Engineer: The binder covers a stretch of the Type 1 pili tip component that takes in helical faces, short strands and an acidic loop. It is a minibinder of 94 residues.

Target: MNVKELIASWEKVRSDKQSETEFTLGLSKKDAARVEALVGLYPGMDRNQILSQLITTALDEVERQMPYKPGKKVVSFDELGDPLYEDIGLTPKYLKLLHQYSKQSDKSQHKQQTQ

Starting binder: QSPEEKRAIIKKVKKAVFEEVGMGNVKIAAMGDTEETKEWEKNRAEDLKEVVDKFMDGEISVEELKEERREVAKYYQKEADAMFDEYLEEDDNQ

This is the structural model for those sequences.
């Protein structure tokens, strides 16, 4: 989903839950004002929903923009019969880290358990 | 148009569409060689070849090639994303 599609979706009334993992972050004064302006423009959305969806859209763009870096190993052939090479850039490493983090079910491997 | 000119057009379209969609092929590769990922690759390759063959045979225009290739790329990117999301949430419960 791109930013244009995201903004269009905010004009709809909804109450969907967006995230089960919470982060605390500080925004610059300018970015905080931008977020509050958006909250004011789209009364069907709360602040956390807007922030969560902006972050998702930005992460989708980060993934789209990760450069392909061809290696030497042929892994497939395209529809013209030309070789397709293994990606030796950051994308495979990113996906491996993403898998590892997602497989761990909490934010802390060293839980501070009370009770 | 000569076959060489058509091939050059296809390569240009492939690059443009790749920049519009995400890392679907790399997501599929990261999940390993399973029956499901093999089927995804086979079906995608067949659908892409069909679009290219129609263009090479003169059945569709350059603009139709772009649109059809974009539709195929979006479909398989969406499937790759869904498969990868499920892969990320998979737990080995004993």

Analyst: All structures and binding effects here are computed, and none has been tested experimentally. The binder's first helix runs from the target's Leu80 past Tyr68 to Glu63 and Leu95. Its second helix meets target Glu79, and its third lies against target Leu95, Leu98 and His99.

Engineer: Take E19N/A45V. Binder Glu19 grazes target Arg64, and Ala45 has no steady partner. Does the pair raise, lower or preserve predicted binding?

Analyst: It raises it, and this mutant becomes the incumbent. Asn19 makes no lasting contact, while Val45 reaches target Glu79. The larger side chain may fill a gap, though either edit could be responsible.

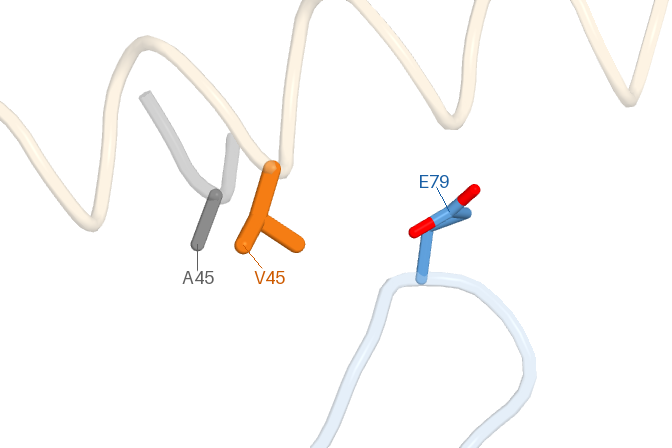
A45V beside target Glu79, with the old side chain gray, the new one orange and target residues blue. Dashes in these pictures mark polar contacts in a single prediction; the text follows the consensus of the predictions, so the two can differ.

Engineer: Binder Gly22 brushes target Glu63 and Arg64. Assume G22A is introduced. Is binding predicted to drop?

Analyst: No, it's predicted to rise, so G22A is carried forward. Ala22 rests against target Tyr68, and binder Phe18 picks up target Leu84. The methyl group probably adds nonpolar contact and steadies the helix.

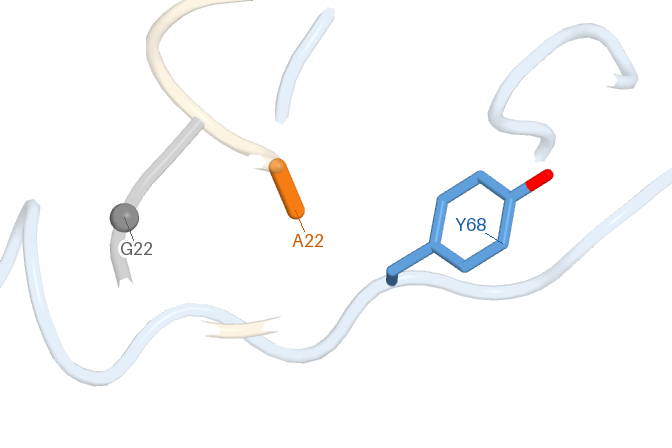
G22A near target Tyr68, with the old binder laid onto the new pose.

Engineer: Binder Phe18 touches target Tyr68 and Leu84, while Lys27 lies against Leu95 and forms a salt bridge with Glu63. Before I order F18H/K27E, is it expected to hurt binding?

Analyst: Yes, predicted binding suffers badly. His18 keeps only target Tyr68, and Glu27 only Leu95. Reversing the charge near Glu63 is a likely cost, but the smaller, more polar ring may contribute.

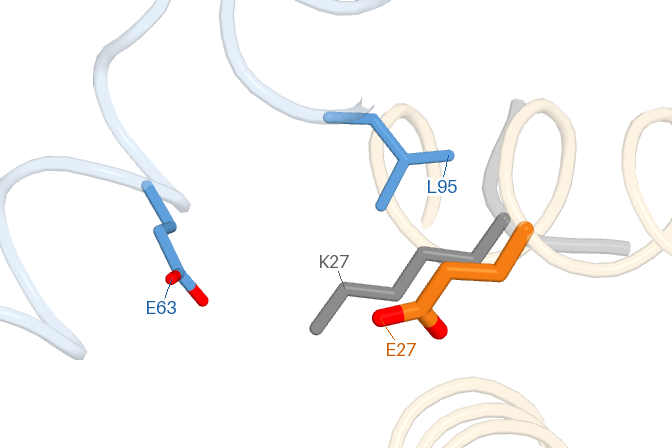
K27E with target Glu63 and Leu95.

Engineer: Is A22S/M23E a predicted improvement? Binder Ala22 meets target Tyr68, and Met23 nestles among Glu63, Met66, Thr91, Tyr94 and Leu95.

Analyst: No, a large regression. Ser22 only skims target Tyr68. Glu23 gives up the nonpolar cluster for target Arg64 and Glu63, whose charge matches its own. Lost burial and repulsion could both matter.

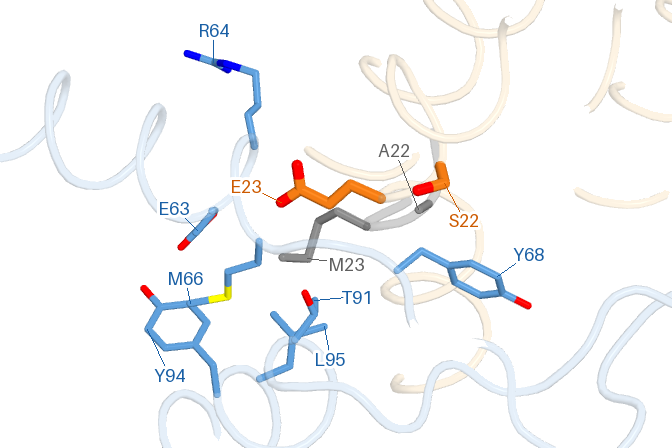
M23E and A22S with target Glu63, Arg64, Met66, Tyr68, Thr91, Tyr94 and Leu95.

Engineer: Binder Ile10 touches target Leu80, and Leu48 touches Glu79. How does I10V/L48K compare with the incumbent in predicted affinity?

Analyst: It falls short. Val10 still reaches target Leu80 and Lys48 forms a salt bridge with Glu79, but binder Lys14 and Val52 lose Leu80. The charge pair may not make up for looser packing around the loop.

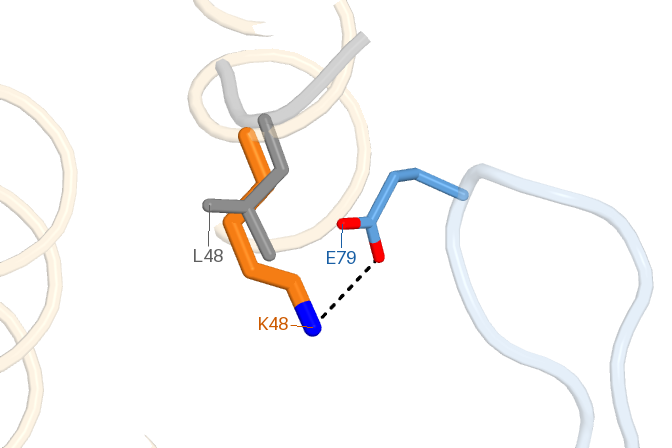
L48K beside target Glu79.

Engineer: Binder Leu88 sits against target Leu98 and His99. Would L88A make a stronger or weaker candidate?

Analyst: Much weaker, the prediction suggests. Ala88 loses target Leu98 and hardly reaches His99, and some first-helix contacts go too. Leucine's bulk seems to help seat the third helix.

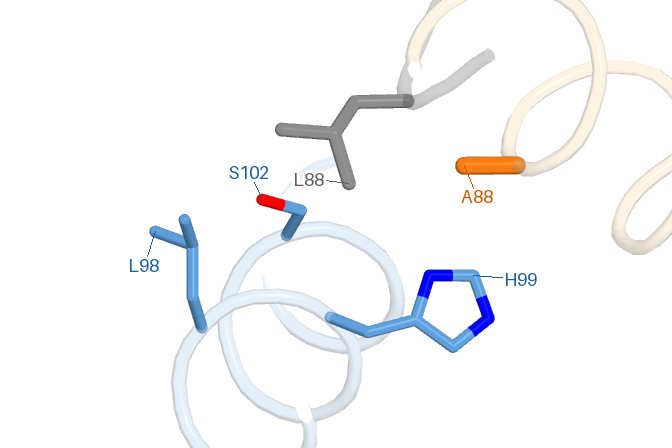
L88A with target Leu98, His99 and Ser102.

Engineer: Y87H/L88G changes that leucine along with binder Tyr87, which leans on target His99. Does predicted binding rise, fall or hold?

Analyst: It falls steeply, and the model cannot place the binder reliably, so there are no contacts to interpret. Glycine removes the side chain and tends to loosen helices, a plausible but unisolated cause.

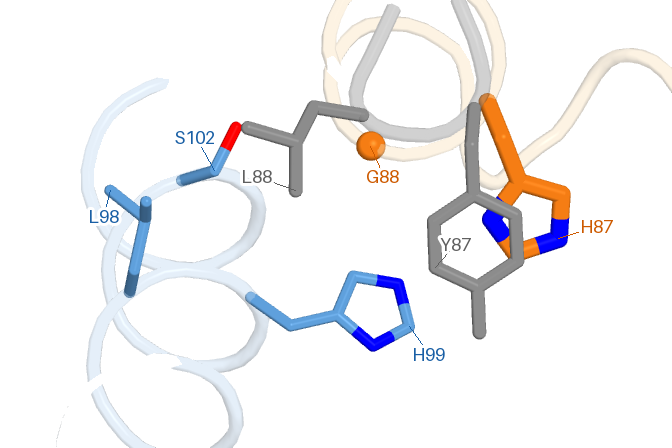
L88G and Y87H laid onto the earlier design's pose, with target Leu98, His99 and Ser102.

Engineer: Binder Phe84 contacts target Leu95, and Tyr87 contacts His99. With F84L/Y87W, is binding predicted to drop?

Analyst: Yes, sharply. Trp87 keeps target His99, but the binder's new Leu84 scarcely reaches Leu95 and Leu98. Binder Met23 and Val26 also lose Leu95, suggesting that the cluster around it depends on shape as well as hydrophobicity.

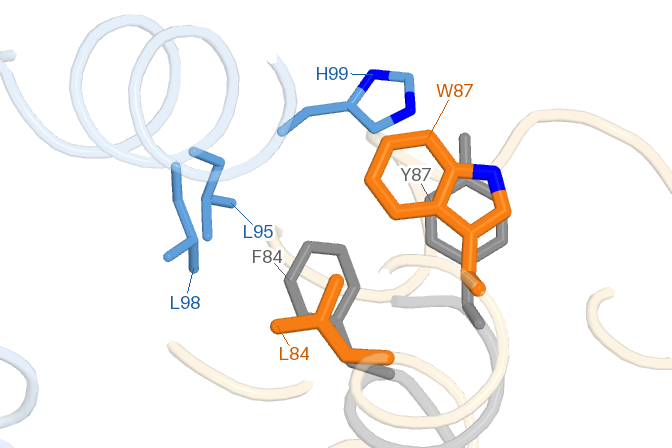
F84L and Y87W with target Leu95, Leu98 and His99.

Engineer: K27T/Y87S replaces the binder lysine at target Glu63 and Leu95, and the tyrosine at His99. Should I expect it to hurt binding?

Analyst: Yes, the predicted damage is large. Thr27 loses the salt bridge and only grazes target Leu95, Ser87 hydrogen-bonds to His99, and the binder shifts position. That hydrogen bond apparently cannot replace what the larger side chains provide.

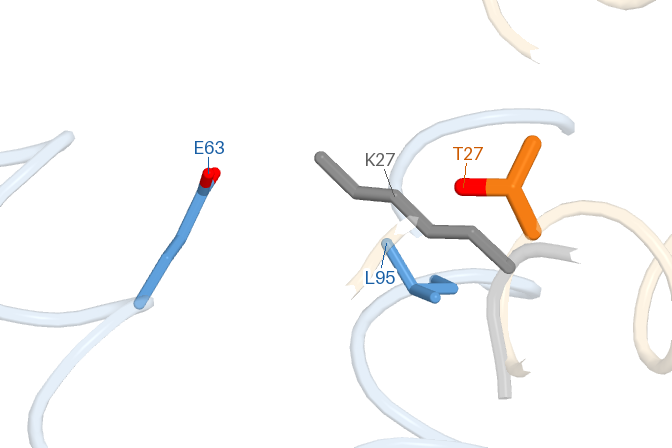
K27T with target Glu63 and Leu95.

Engineer: Binder Val26 fits among target Asp87, Thr91, Pro92 and Leu95, and Leu48 meets Glu79. Does V26H/L48I improve predicted binding?

Analyst: No, it is a major step back. His26 hydrogen-bonds to target Asp87 and keeps Thr91 but leaves Pro92 and Leu95, while Ile48 loses Glu79. A polar ring may fit valine's niche poorly, though both sites lose contact.

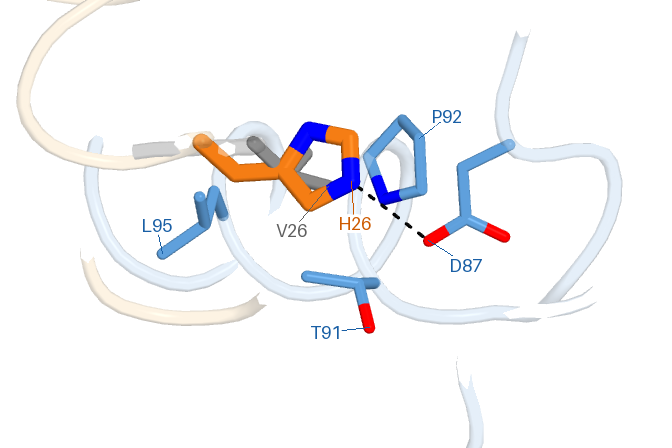
V26H with target Asp87, Thr91, Pro92 and Leu95.

Engineer: How does L48Y alone, replacing the binder leucine against target Glu79, compare in predicted affinity?

Analyst: It trails the incumbent. Tyr48 keeps target Glu79, but binder Phe18 loses Leu84 and Ala22 loses Tyr68. The local contacts don't explain this; perhaps the bulkier ring nudges the binder's seating.

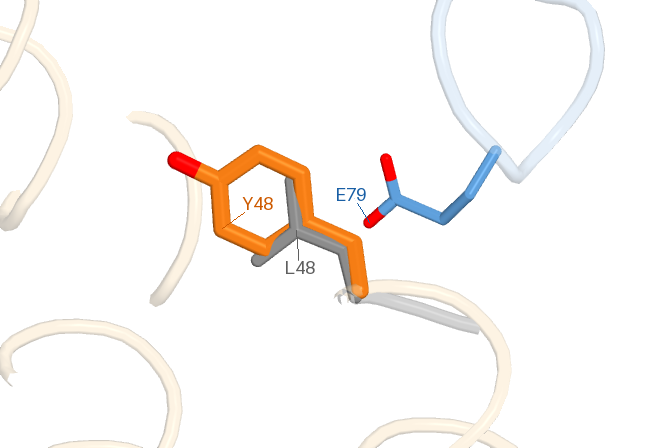
L48Y beside target Glu79.

Engineer: Would F84N, at the binder ring touching target Leu95, be stronger or weaker?

Analyst: Far weaker, by prediction. Asn84 finds no steady partner. This single edit suggests that a small polar amide cannot stand in for phenylalanine against the target's leucine.

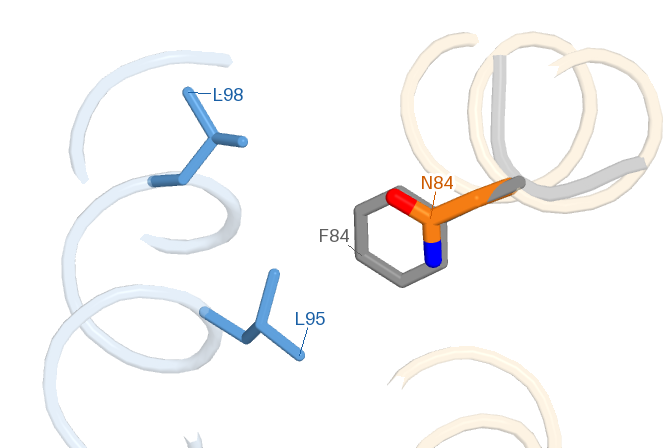
F84N with target Leu95 and Leu98.

Engineer: Binder Lys27 pairs with target Glu63 and lies along Leu95. Does K27W raise, lower or preserve predicted binding?

Analyst: It lowers it greatly, and no trustworthy binding arrangement emerges. Tryptophan is uncharged and may crowd the site. Like glutamate and threonine here, it lacks lysine's flexible chain with a positive tip.

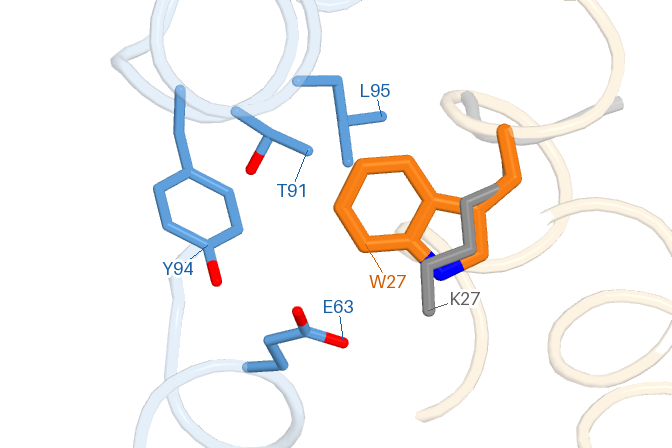
K27W laid onto the earlier design's pose, with target Glu63, Thr91, Tyr94 and Leu95.

Engineer: Binder Ala29 and Ala30, on the first helix, have no steady target contacts. Given A29R/A30Y, is binding predicted to drop?

Analyst: No, it's predicted to rise, giving a new incumbent. Arg29 touches target Val75 and hydrogen-bonds to Ser76. Tyr30 lies across target Leu95, Lys96 and His99, hydrogen-bonding to the histidine. Binder Asp91 gains target His99 and Lys103, although Ala22 loses Tyr68. Both longer side chains reach surface the alanines miss, so the credit can't be divided.

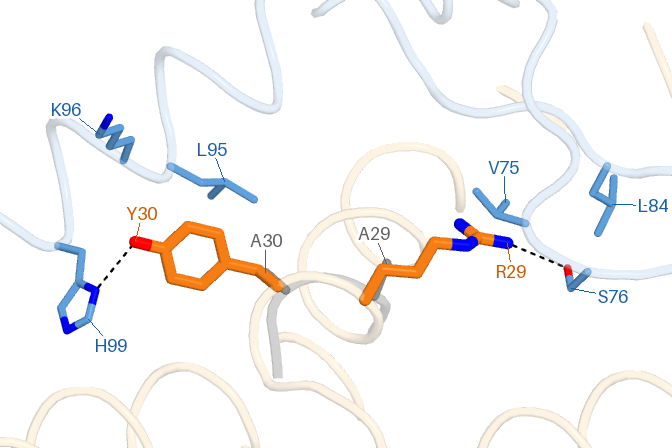
A30Y and A29R with target Val75, Ser76, Leu84, Leu95, Lys96 and His99.

Engineer: Binder Lys14 forms a salt bridge with target Asp78, and Val17 has no regular partner. Before K14R/V17L goes on the order sheet, is it predicted to hurt?

Analyst: No, it's essentially neutral, so the incumbent stays. Arg14 pairs with target Asp78 and Asp82, while Leu17 remains out of contact. Either positive side chain seems to serve this acidic loop.

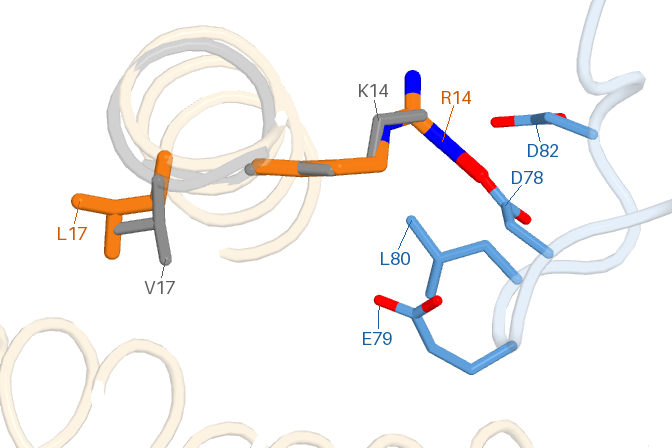
K14R and V17L with target Asp78, Glu79, Leu80 and Asp82.

Engineer: Binder Glu36, on the second helix, makes no steady target contact. Is E36K a predicted improvement?

Analyst: No, it is neither better nor worse, and isn't kept. Lys36 also stays clear of the target, which probably explains why reversing the charge matters so little.

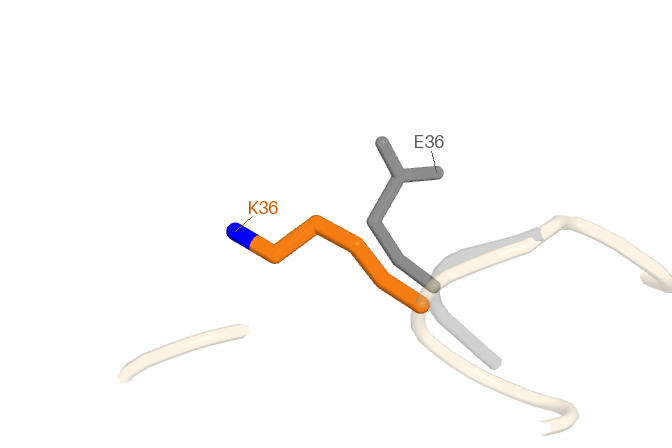
E36K, with no target residue close enough to be drawn.

Engineer: Binder Glu39 has no steady target partner, and Val52 just brushes target Glu79 and Leu80. How does E39A/V52I compare in predicted affinity?

Analyst: It matches the incumbent closely and isn't adopted. Ala39 stays out of contact, while Ile52 settles against both loop residues. Binder Lys14 gains a salt bridge to target Asp82 as Lys11 loses its own. The added contact brings no evident benefit.

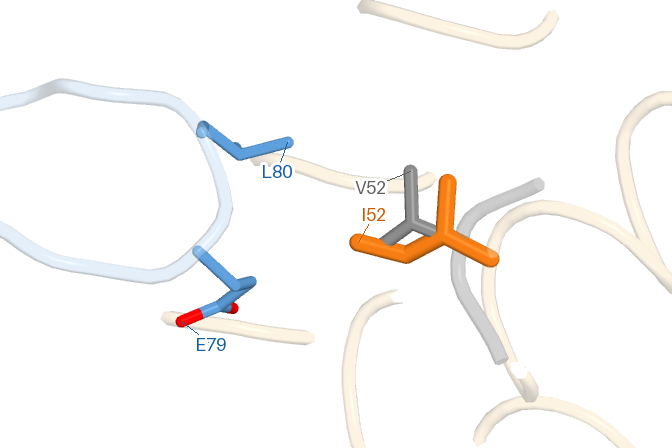
V52I with target Glu79 and Leu80.

Engineer: Would F84E/Y87R be stronger or weaker? Those binder rings meet target Leu95 and His99, respectively.

Analyst: Much weaker, as modelled. Glu84 leaves target Leu95 and only skims His99. Arg87 contacts and hydrogen-bonds to His99, but binder Lys27 loses its bridge to Glu63. As with asparagine, losing the ring at position 84 is a likely cause.

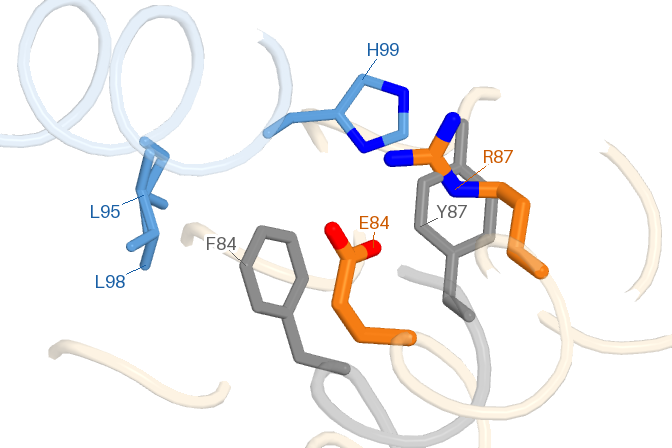
F84E and Y87R with target Leu95, Leu98 and His99.

Engineer: Which design comes out best overall?

Analyst: The one carrying E19N/G22A/A29R/A30Y/A45V. It is predicted to bind far better than the start, with a confidently modelled interface in which Asn19 now hydrogen-bonds to the backbone of target Met66 and Tyr68.

Final binder: QSPEEKRAIIKKVKKAVFNEVAMGNVKIRYMGDTEETKEWEKNRVEDLKEVVDKFMDGEISVEELKEERREVAKYYQKEADAMFDEYLEEDDNQ

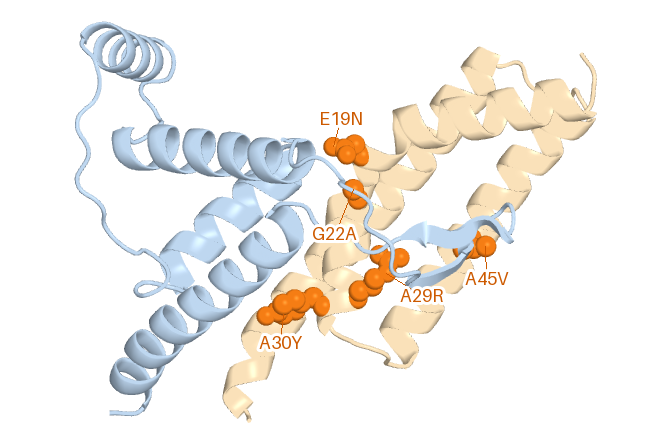
The final complex, with the target pale blue, the binder pale orange and side chains that differ from the start as orange spheres.

Engineer: So what does this target want from a binder?

Analyst: The predictions favor close nonpolar packing around target Leu95 and His99, supplied by binder Met23, Val26, Phe84 and Leu88. Aromatic Tyr30 and Tyr87 join that patch and Phe18 meets target Tyr68, though none of these is varied alone. Small Ala22 is preferred to glycine, and long Arg29 extends the interface to the target's strand.

They also favor positive charge opposite the target's acids: binder Lys27 at Glu63, Lys11 at Asp82, and lysine or arginine at position 14 by Asp78. Around target Glu79 and Leu80, medium-sized aliphatic side chains such as binder Ile10, Val45 and Leu48 fit well.

The things to avoid are added negative charge near target Glu63, smaller or polar replacements in the nonpolar patch, and bulky rings at binder positions 27 and 48. A new hydrogen bond or salt bridge is not expected to pay when packing is lost alongside it.